Engineer: The target is sodium/calcium exchanger regulatory protein 1-like from Neoheterodontei.
Target sequence: MTSVLGKWKIESSENFEEYMKAIGVPEDKRANALKYLSAGSDMTQEFKADGDNWTMTTVSAAGEKTLSFTIGKEEDSATLDGRPIKVLFTIDGDCLVEKQTADGFECSHVRKGDGNTLTMTLNGGGQTCARKFSKV
Starting binder, an 85-residue minibinder: GAEAEKALKELLAMALEMKADPKVAREKLESFLEALIEFRNSVSGEARRAVSKLLFKMVFGDGTSPESLDEAIRLIRKLLREERQ

Here is the predicted structure of the unmutated complex.
Amino acid sequence: MTSVLGKWKIESSENFEEYMKAIGVPEDKRANALKYLSAGSDMTQEFKADGDNWTMTTVSAAGEKTLSFTIGKEEDSATLDGRPIKVLFTIDGDCLVEKQTADGFECSHVRKGDGNTLTMTLNGGGQTCARKFSKV
Amino acid sequence: GAEAEKALKELLAMALEMKADPKVAREKLESFLEALIEFRNSVSGEARRAVSKLLFKMVFGDGTSPESLDEAIRLIRKLLREERQ
């Protein structure tokens, strides 16, 4: 059982705007992500699993989305801002690793929980973003 | 109720104006989304979930595209029909 399961509330985001710029997110969509998905908002993410079949539900003041995925299976998906990608979720020790790829595009999201804190590290475009959540 | 129906009619009118003219869509998107958030906060159950999913797509994706506006109009009309039953 991975340390990522459960419901988590956003507490901090370091370097989120520079990361989004580096991976090509347009200005208006960066502004919305900063407003609704960053520290100071009531944004939550909840992970549930049934074997290798997972869901991630993001809830914000600007709406909600549930993403279904299977560990180890490369699937069609989209970035937050709607660009088409392939996504692959894997488990590496205590971490849930999400790799997003397309022609000329690559980023990774690594999530690790310690019971009370979920740490999400985003790497792409030569930038690293760190986001921390507290257990709900 | 009567308050939900009024809000949905106002949202529908805005969405139809935005669908008819891309310039209006760009000018009114923020106001439309604020009104949609307020409506979402006033409802529960299936209606709240459906509006929340639409909001996510429009706020973080392209809320002015014909596809997004068509999806919004379809949902608002569905909710209006349900409110009038």

Analyst: The structures and binding effects discussed here all come from computation; none has been measured.

Engineer: The first design carries I37->M/R49->Q/F56->W, with residue 37 on binder helix 2 and the others on helix 3. How does it fare?

Analyst: It ranks better than the start and becomes the running best. F56 already lies on target T58, G63, E64 and K65; W56 keeps those contacts and its backbone H-bond with target A62, trading L80 for L37. M37 now packs on target Y36, which I37 only grazed. Larger nonpolar surface may help, but the three substitutions aren't separated.

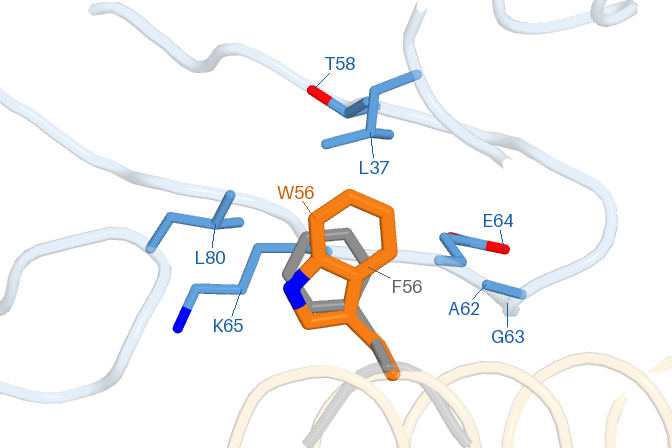
Close-up of F56->W, with the old side chain gray, the new one orange and target residues L37, T58, A62, G63, E64, K65 and L80 blue. Dashes in these pictures mark polar contacts in a single prediction; only those that persist from model to model count as bonds in the text.

Engineer: Next, R40->A on helix 2 with Q49->N/S52->A on helix 3. What happens?

Analyst: Predicted affinity falls sharply, so the running best stays. The model no longer settles on a reliable placement, leaving no new contacts to read. Before, the R40 side chain H-bonds to the backbone of target A61, and S52 pairs with target E64 backbone to backbone. Alanine can't make R40's side-chain bond, a possible part of the loss.

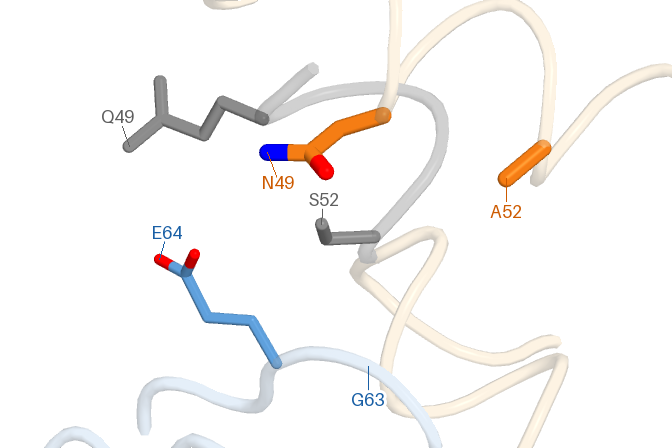
Close-up of S52->A/Q49->N laid onto the earlier design's pose, with target residues G63 and E64.

Engineer: What about M37->T/V59->M/G61->W, where V59 ends helix 3 and G61 sits in the loop after it?

Analyst: This design ranks far worse and is dropped, again without a dependable pose. In the running best, V59 packs on target N32, Y36 and A62, and its backbone H-bonds to N32; G61 lies near target K29. The larger side chains at 59 and 61 may not fit, though T37 changes too.

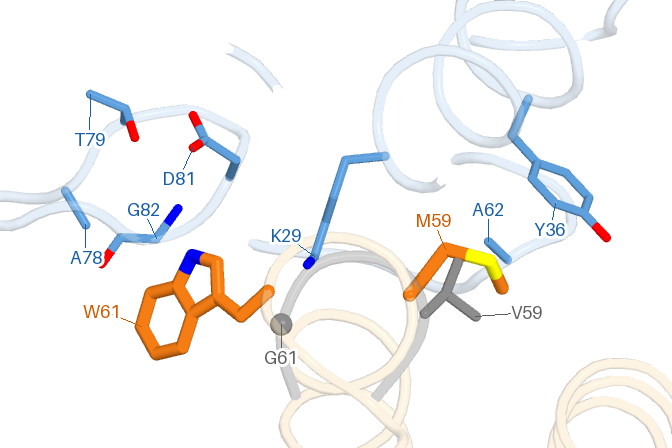
Close-up of V59->M/G61->W, with target residues K29, Y36, A62, A78, T79, D81 and G82.

Engineer: Now A2->K/L16->E on helix 1, plus M37->I and Q49->K. Better or worse?

Analyst: Worse, so none is kept. I37 still packs on target Y36, K49 loses a light touch on target E64, and residues 2 and 16 meet no target residue before or after. The G61 backbone gains an H-bond to target K29, yet computed binding goes down. These contacts don't explain why.

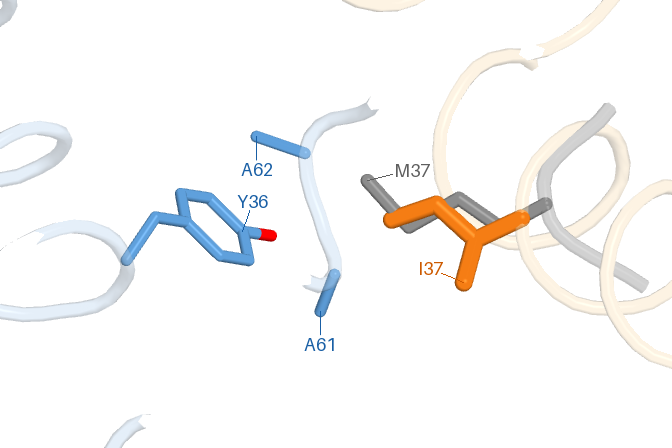
Close-up of M37->I, with target residues Y36, A61 and A62.

Engineer: How does M37->H/S52->M/K53->F/L55->F do, with three of its changes on helix 3?

Analyst: It is predicted to diminish binding severely, and the running best is unchanged. No trustworthy pose remains. Previously S52 packs on target G63, K53 lies close to target E64, and L55 brushes A62 and G63. Three bulkier side chains along one helix could crowd that surface, but H37 may contribute as well.

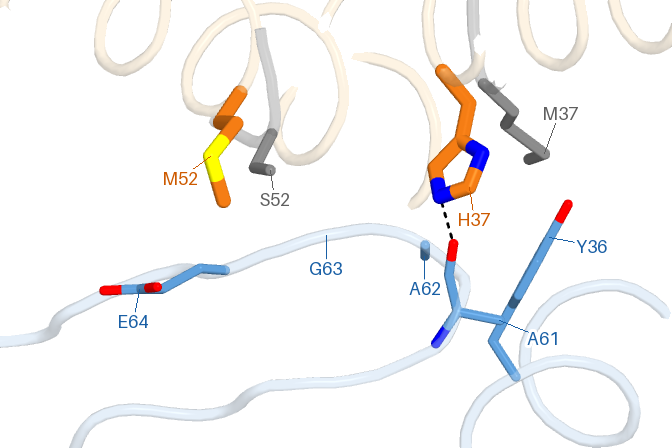
Close-up of S52->M/M37->H, with target residues Y36, A61, A62, G63 and E64.

Engineer: And Q49->K/K53->E/L55->I/V59->A, all on helix 3?

Analyst: A large predicted loss; it is set aside. The binding pose becomes unreliable. A59 has less nonpolar surface than the valine that packs on target N32, Y36 and A62, while E53 puts a negative charge near negative target E64. Either could hurt, and the design doesn't tell them apart.

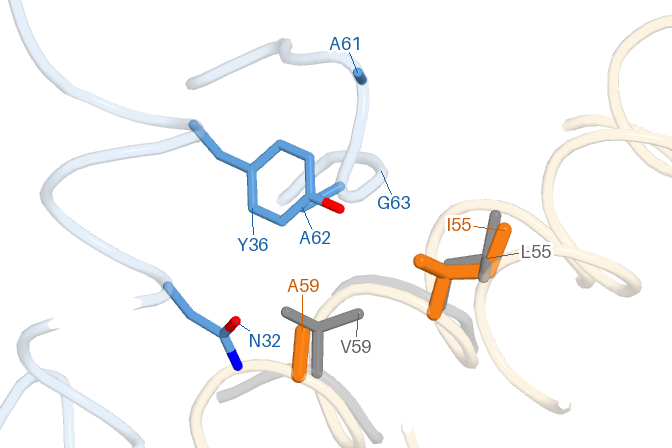
Close-up of V59->A/L55->I, with target residues N32, Y36, A61, A62 and G63.

Engineer: Take K6->R on helix 1 with Q49->K/A50->S/S52->G on helix 3. What is the verdict?

Analyst: Predicted affinity rises, and all four substitutions carry forward. G52 gives up side-chain packing on target G63 but keeps its backbone pairing with E64. R40 shifts its H-bond to the backbone of target S60 and packs on G63, while L55 now packs on A62. K49 stays near E64, where opposite charges may help; the gain belongs to the group.

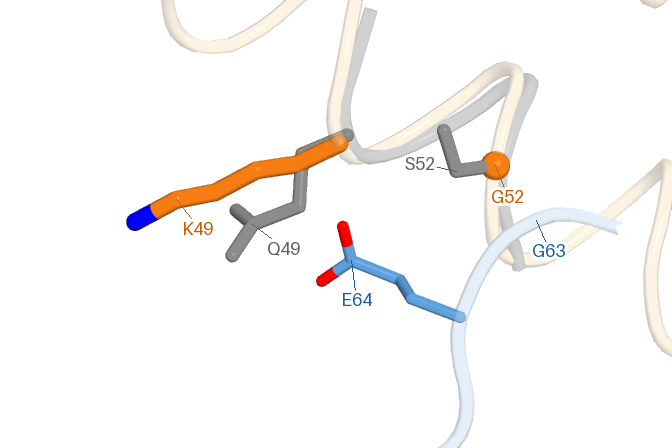
Close-up of S52->G/Q49->K, with target residues G63 and E64.

Engineer: Against that new running best, what does M37->K/K53->Y/F60->W do? F60 is near the end of helix 3.

Analyst: It ranks far worse and is rejected, with no pose to rely on. F60 had been packing on target N32, L37, A62 and L80, and M37 on Y36. A charged lysine is a poor replacement for nonpolar M37, which may matter here, but the larger ring at 60 and the loss of K53 are equally open to blame.

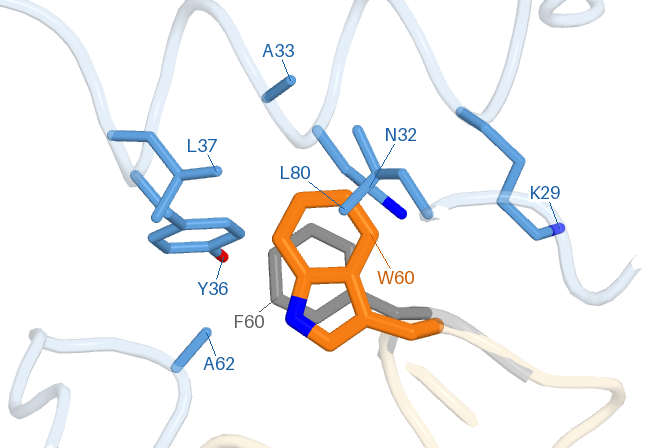
Close-up of F60->W, with target residues K29, N32, A33, Y36, L37, A62 and L80.

Engineer: Suppose both aromatic residues become tyrosine: W56->Y/F60->Y.

Analyst: Computed binding goes down by a wide margin, so W56 and F60 stay. The model loses a convincing pose. W56 covers target L37, T58, G63, E64 and K65, and F60 covers N32, L37, A62 and L80. Tyrosine is still aromatic, but its polar hydroxyl may sit badly against the nonpolar part of this surface.

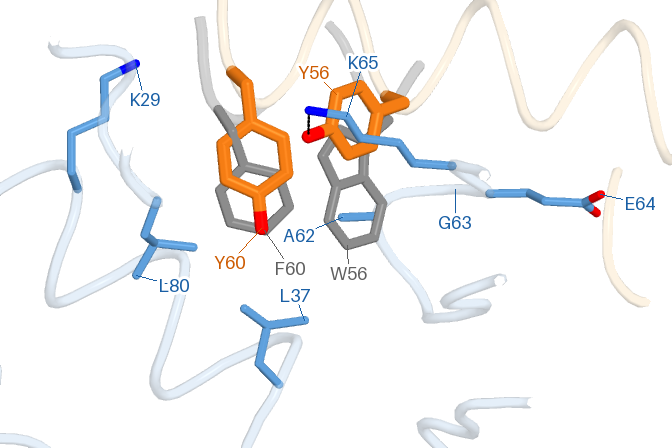
Close-up of W56->Y/F60->Y, with target residues K29, L37, A62, G63, E64, K65 and L80.

Engineer: Now E5->K/L16->E on helix 1 with R40->F/N41->A on helix 2.

Analyst: This one is about level with the running best, which is kept. F40 loses the side-chain H-bond to the backbone of target S60 but still packs on G63. The G61 backbone also gains an H-bond to target K29. Residues 5, 16 and 41 have no steady target contact. The retained packing may soften the loss of the H-bond.

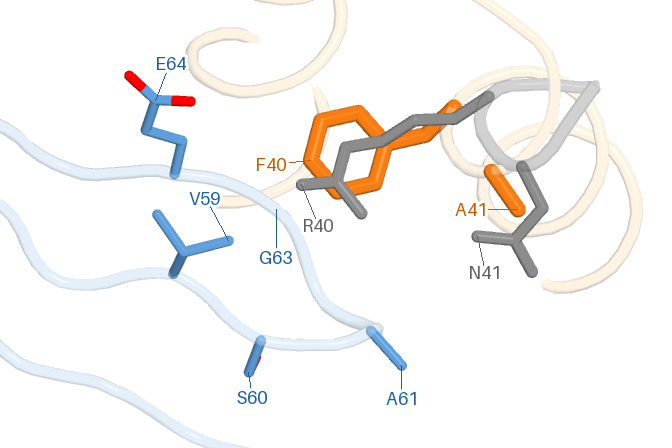
Close-up of R40->F/N41->A, with target residues V59, S60, A61, G63 and E64.

Engineer: How about R40->K/K49->Y/V59->M/F60->D?

Analyst: Far worse, and nothing carries over. The contacts can't be read because the predicted pose is unreliable. D60 would place a negative charge where phenylalanine packs on target L37, A62 and L80, a likely burden. V59->M also appeared in an earlier design that failed as heavily, though never alone.

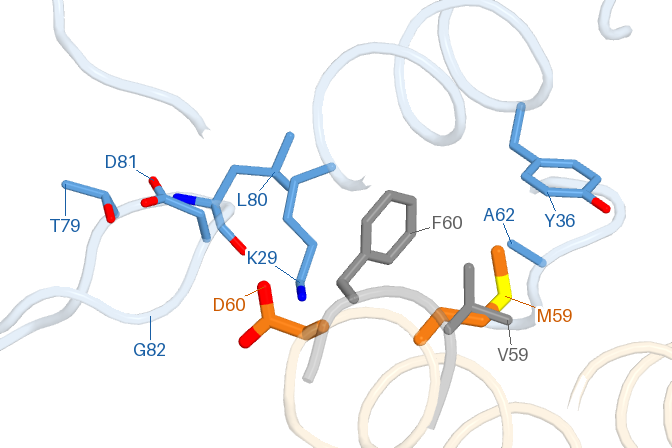
Close-up of F60->D/V59->M laid onto the earlier design's pose, with target residues K29, Y36, A62, T79, L80, D81 and G82.

Engineer: A smaller set: R40->K/L55->E. Where does it land?

Analyst: Well below the running best, which stands. Again there is no credible pose. K40 keeps the positive charge of the arginine that bonds to target S60, whereas E55 replaces a nonpolar leucine packed on target A62 and G63 with a charged residue. The second change looks the harsher, but that is inference.

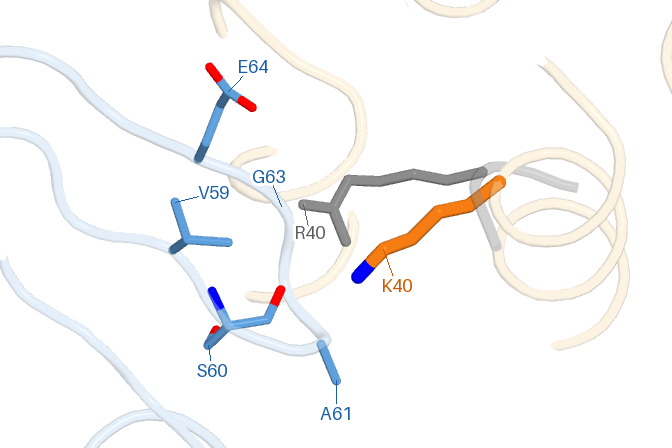
Close-up of R40->K laid onto the earlier design's pose, with target residues V59, S60, A61, G63 and E64.

Engineer: What if R40->F returns, this time with P66->K/R84->N on helix 4?

Analyst: It ranks worse, and R40 remains. As before, F40 keeps packing on target G63 but loses the H-bond to the backbone of S60. Residues 66 and 84 touch no target residue in either design. The missing H-bond may cost something, although the same phenylalanine came out about even in other company.

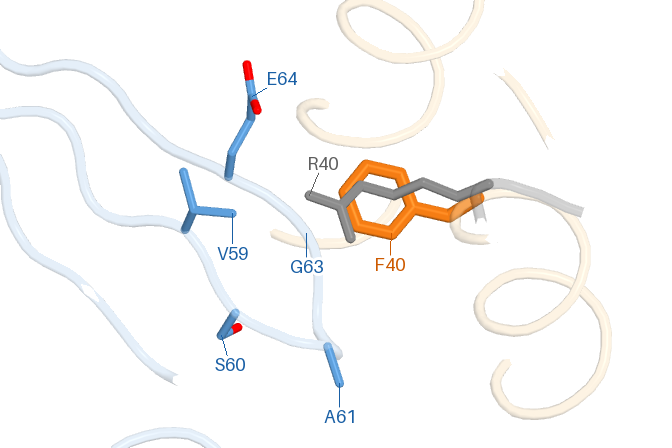
Close-up of R40->F, with target residues V59, S60, A61, G63 and E64.

Engineer: Next, M37->L/W56->H/V59->L/F60->V, four contact positions at once.

Analyst: Predicted affinity drops steeply, and the running best holds. No firm pose survives. H56 and V60 are both smaller than the aromatic residues they replace, so they offer less surface to target residues such as L37 and L80. That is a plausible reason, but L37 and L59 on the binder changed too.

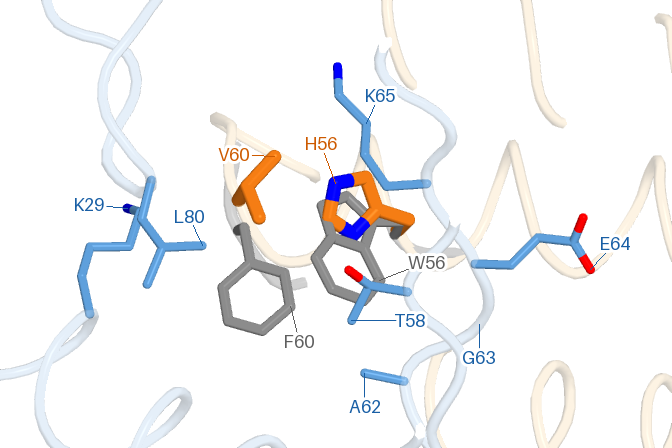
Close-up of W56->H/F60->V laid onto the earlier design's pose, with target residues K29, T58, A62, G63, E64, K65 and L80.

Engineer: And R40->P/L55->F/F60->Y?

Analyst: Another large predicted loss, so it is discarded, its pose too uncertain to interpret. Proline can't supply the side-chain H-bond that R40 gives to the backbone of target S60. F55 and Y60 also alter packing positions, leaving the cause shared.

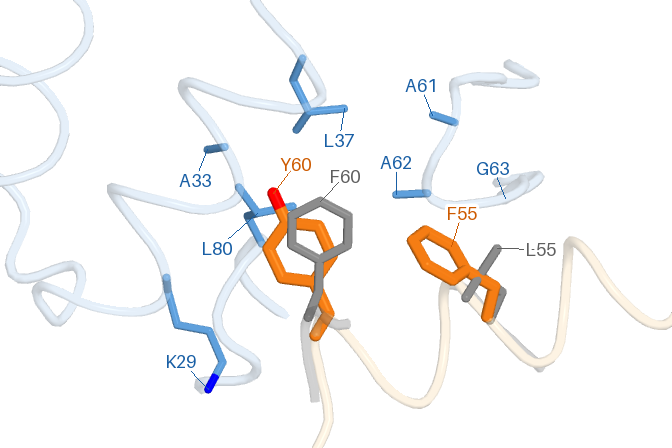
Close-up of F60->Y/L55->F laid onto the earlier design's pose, with target residues K29, A33, L37, A61, A62, G63 and L80.

Engineer: Moving off the contact surface, what comes of R26->E/K28->N/A35->K on helix 2 and K78->R on helix 4?

Analyst: Essentially no change, and the running best stays. None of the four residues has a steady target contact before or after. The G61 backbone gains an H-bond to target K29 without a clear predicted benefit. Distance from the target may be why these polar and charged swaps matter so little.

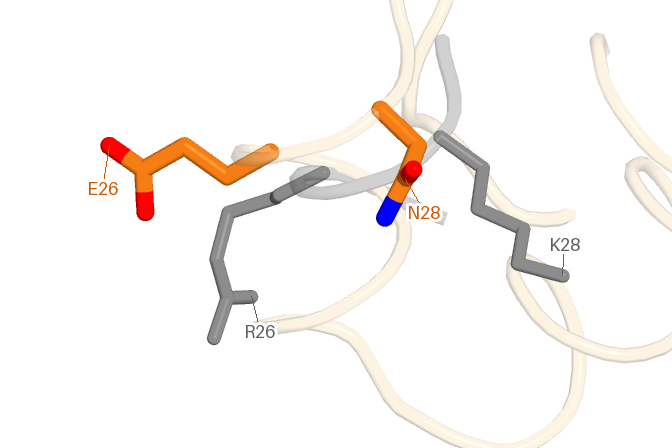
Close-up of R26->E/K28->N, with no target residue close enough to be drawn.

Engineer: Then R26->E with L54->V on helix 3?

Analyst: This pair is predicted to boost binding, and both substitutions carry forward. Neither residue steadily touches the target in either version, so the contacts don't explain the gain. R26->E was also in the preceding design, which came out level, but that doesn't prove V54 is responsible.

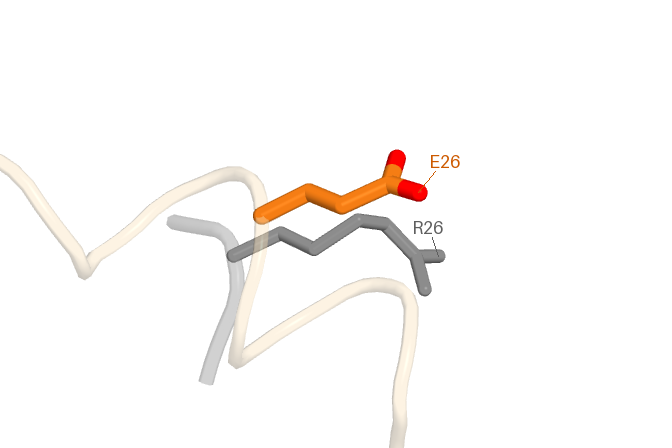
Close-up of R26->E, with no target residue close enough to be drawn.

Engineer: Against this running best, how does R40->A/F60->W rank?

Analyst: Worse, though this time the pose is readable. A40 has no steady target contact, losing both the H-bond to S60 and the packing on G63. W60 reaches target K29 but gives up A62; W56 loses its backbone H-bond with A62, and V59 its packing on Y36. M37 gains A61 and A62. The lost contacts may outweigh the new ones.

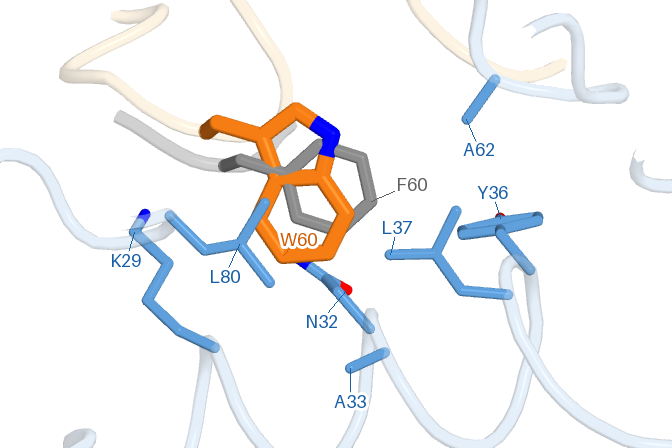
Close-up of F60->W, with target residues K29, N32, A33, Y36, L37, A62 and L80.

Engineer: Which design is best overall, and what does it carry?

Analyst: The one with R26->E/L54->V, which ranks far better than the start. Relative to the start it holds K6->R, R26->E, I37->M, R49->K, A50->S, S52->G, L54->V and F56->W.
Final binder sequence: GAEAERALKELLAMALEMKADPKVAEEKLESFLEALMEFRNSVSGEARKSVGKVLWKMVFGDGTSPESLDEAIRLIRKLLREERQ

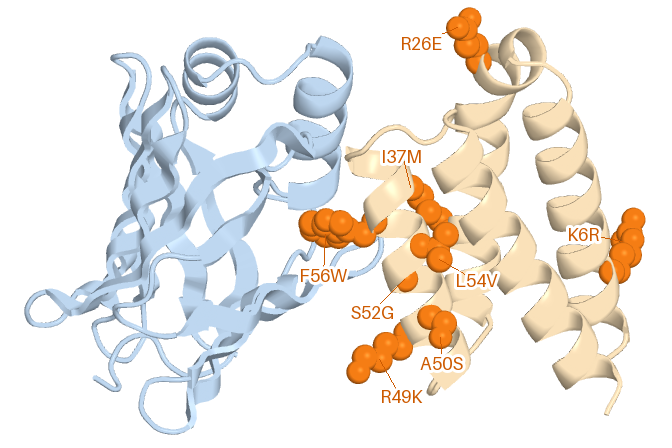
The whole final complex, with the target pale blue, the binder pale orange and the side chains that differ from the start as orange spheres.

Engineer: What does this target want from a binder?

Analyst: The predictions favor a largely nonpolar helix 3. Position 56 favors a broad aromatic: tryptophan arrived with a gain, while designs with tyrosine or histidine fell far behind. Position 60 favors phenylalanine; designs with tyrosine, valine, aspartate or tryptophan all ranked lower. Valine suits 59, where alanine, leucine and methionine appeared only in heavy losses, and leucine suits 55, where phenylalanine, isoleucine and glutamate did likewise. Those substitutions always came in company, so their separate costs are unknown.

At 52, small glycine fits a design that keeps the backbone pairing with target E64; alanine and methionine came with large losses. Lysine at 49 places a positive charge by E64, though it appeared in both better and worse designs. Keeping K53 is also the safer choice, since every design that changed it lost heavily.

On helix 2, methionine at 37 packs on target Y36, and no design replacing it improved. Arginine at 40 offers both an H-bond and packing; phenylalanine ranged from level to worse, and lysine, alanine and proline came only with losses. What to avoid, then, is charge or added polarity at the nonpolar contacts, and changing several of them at once. Positions away from the target are more forgiving, but not irrelevant, as the unexplained gain with R26->E/L54->V shows.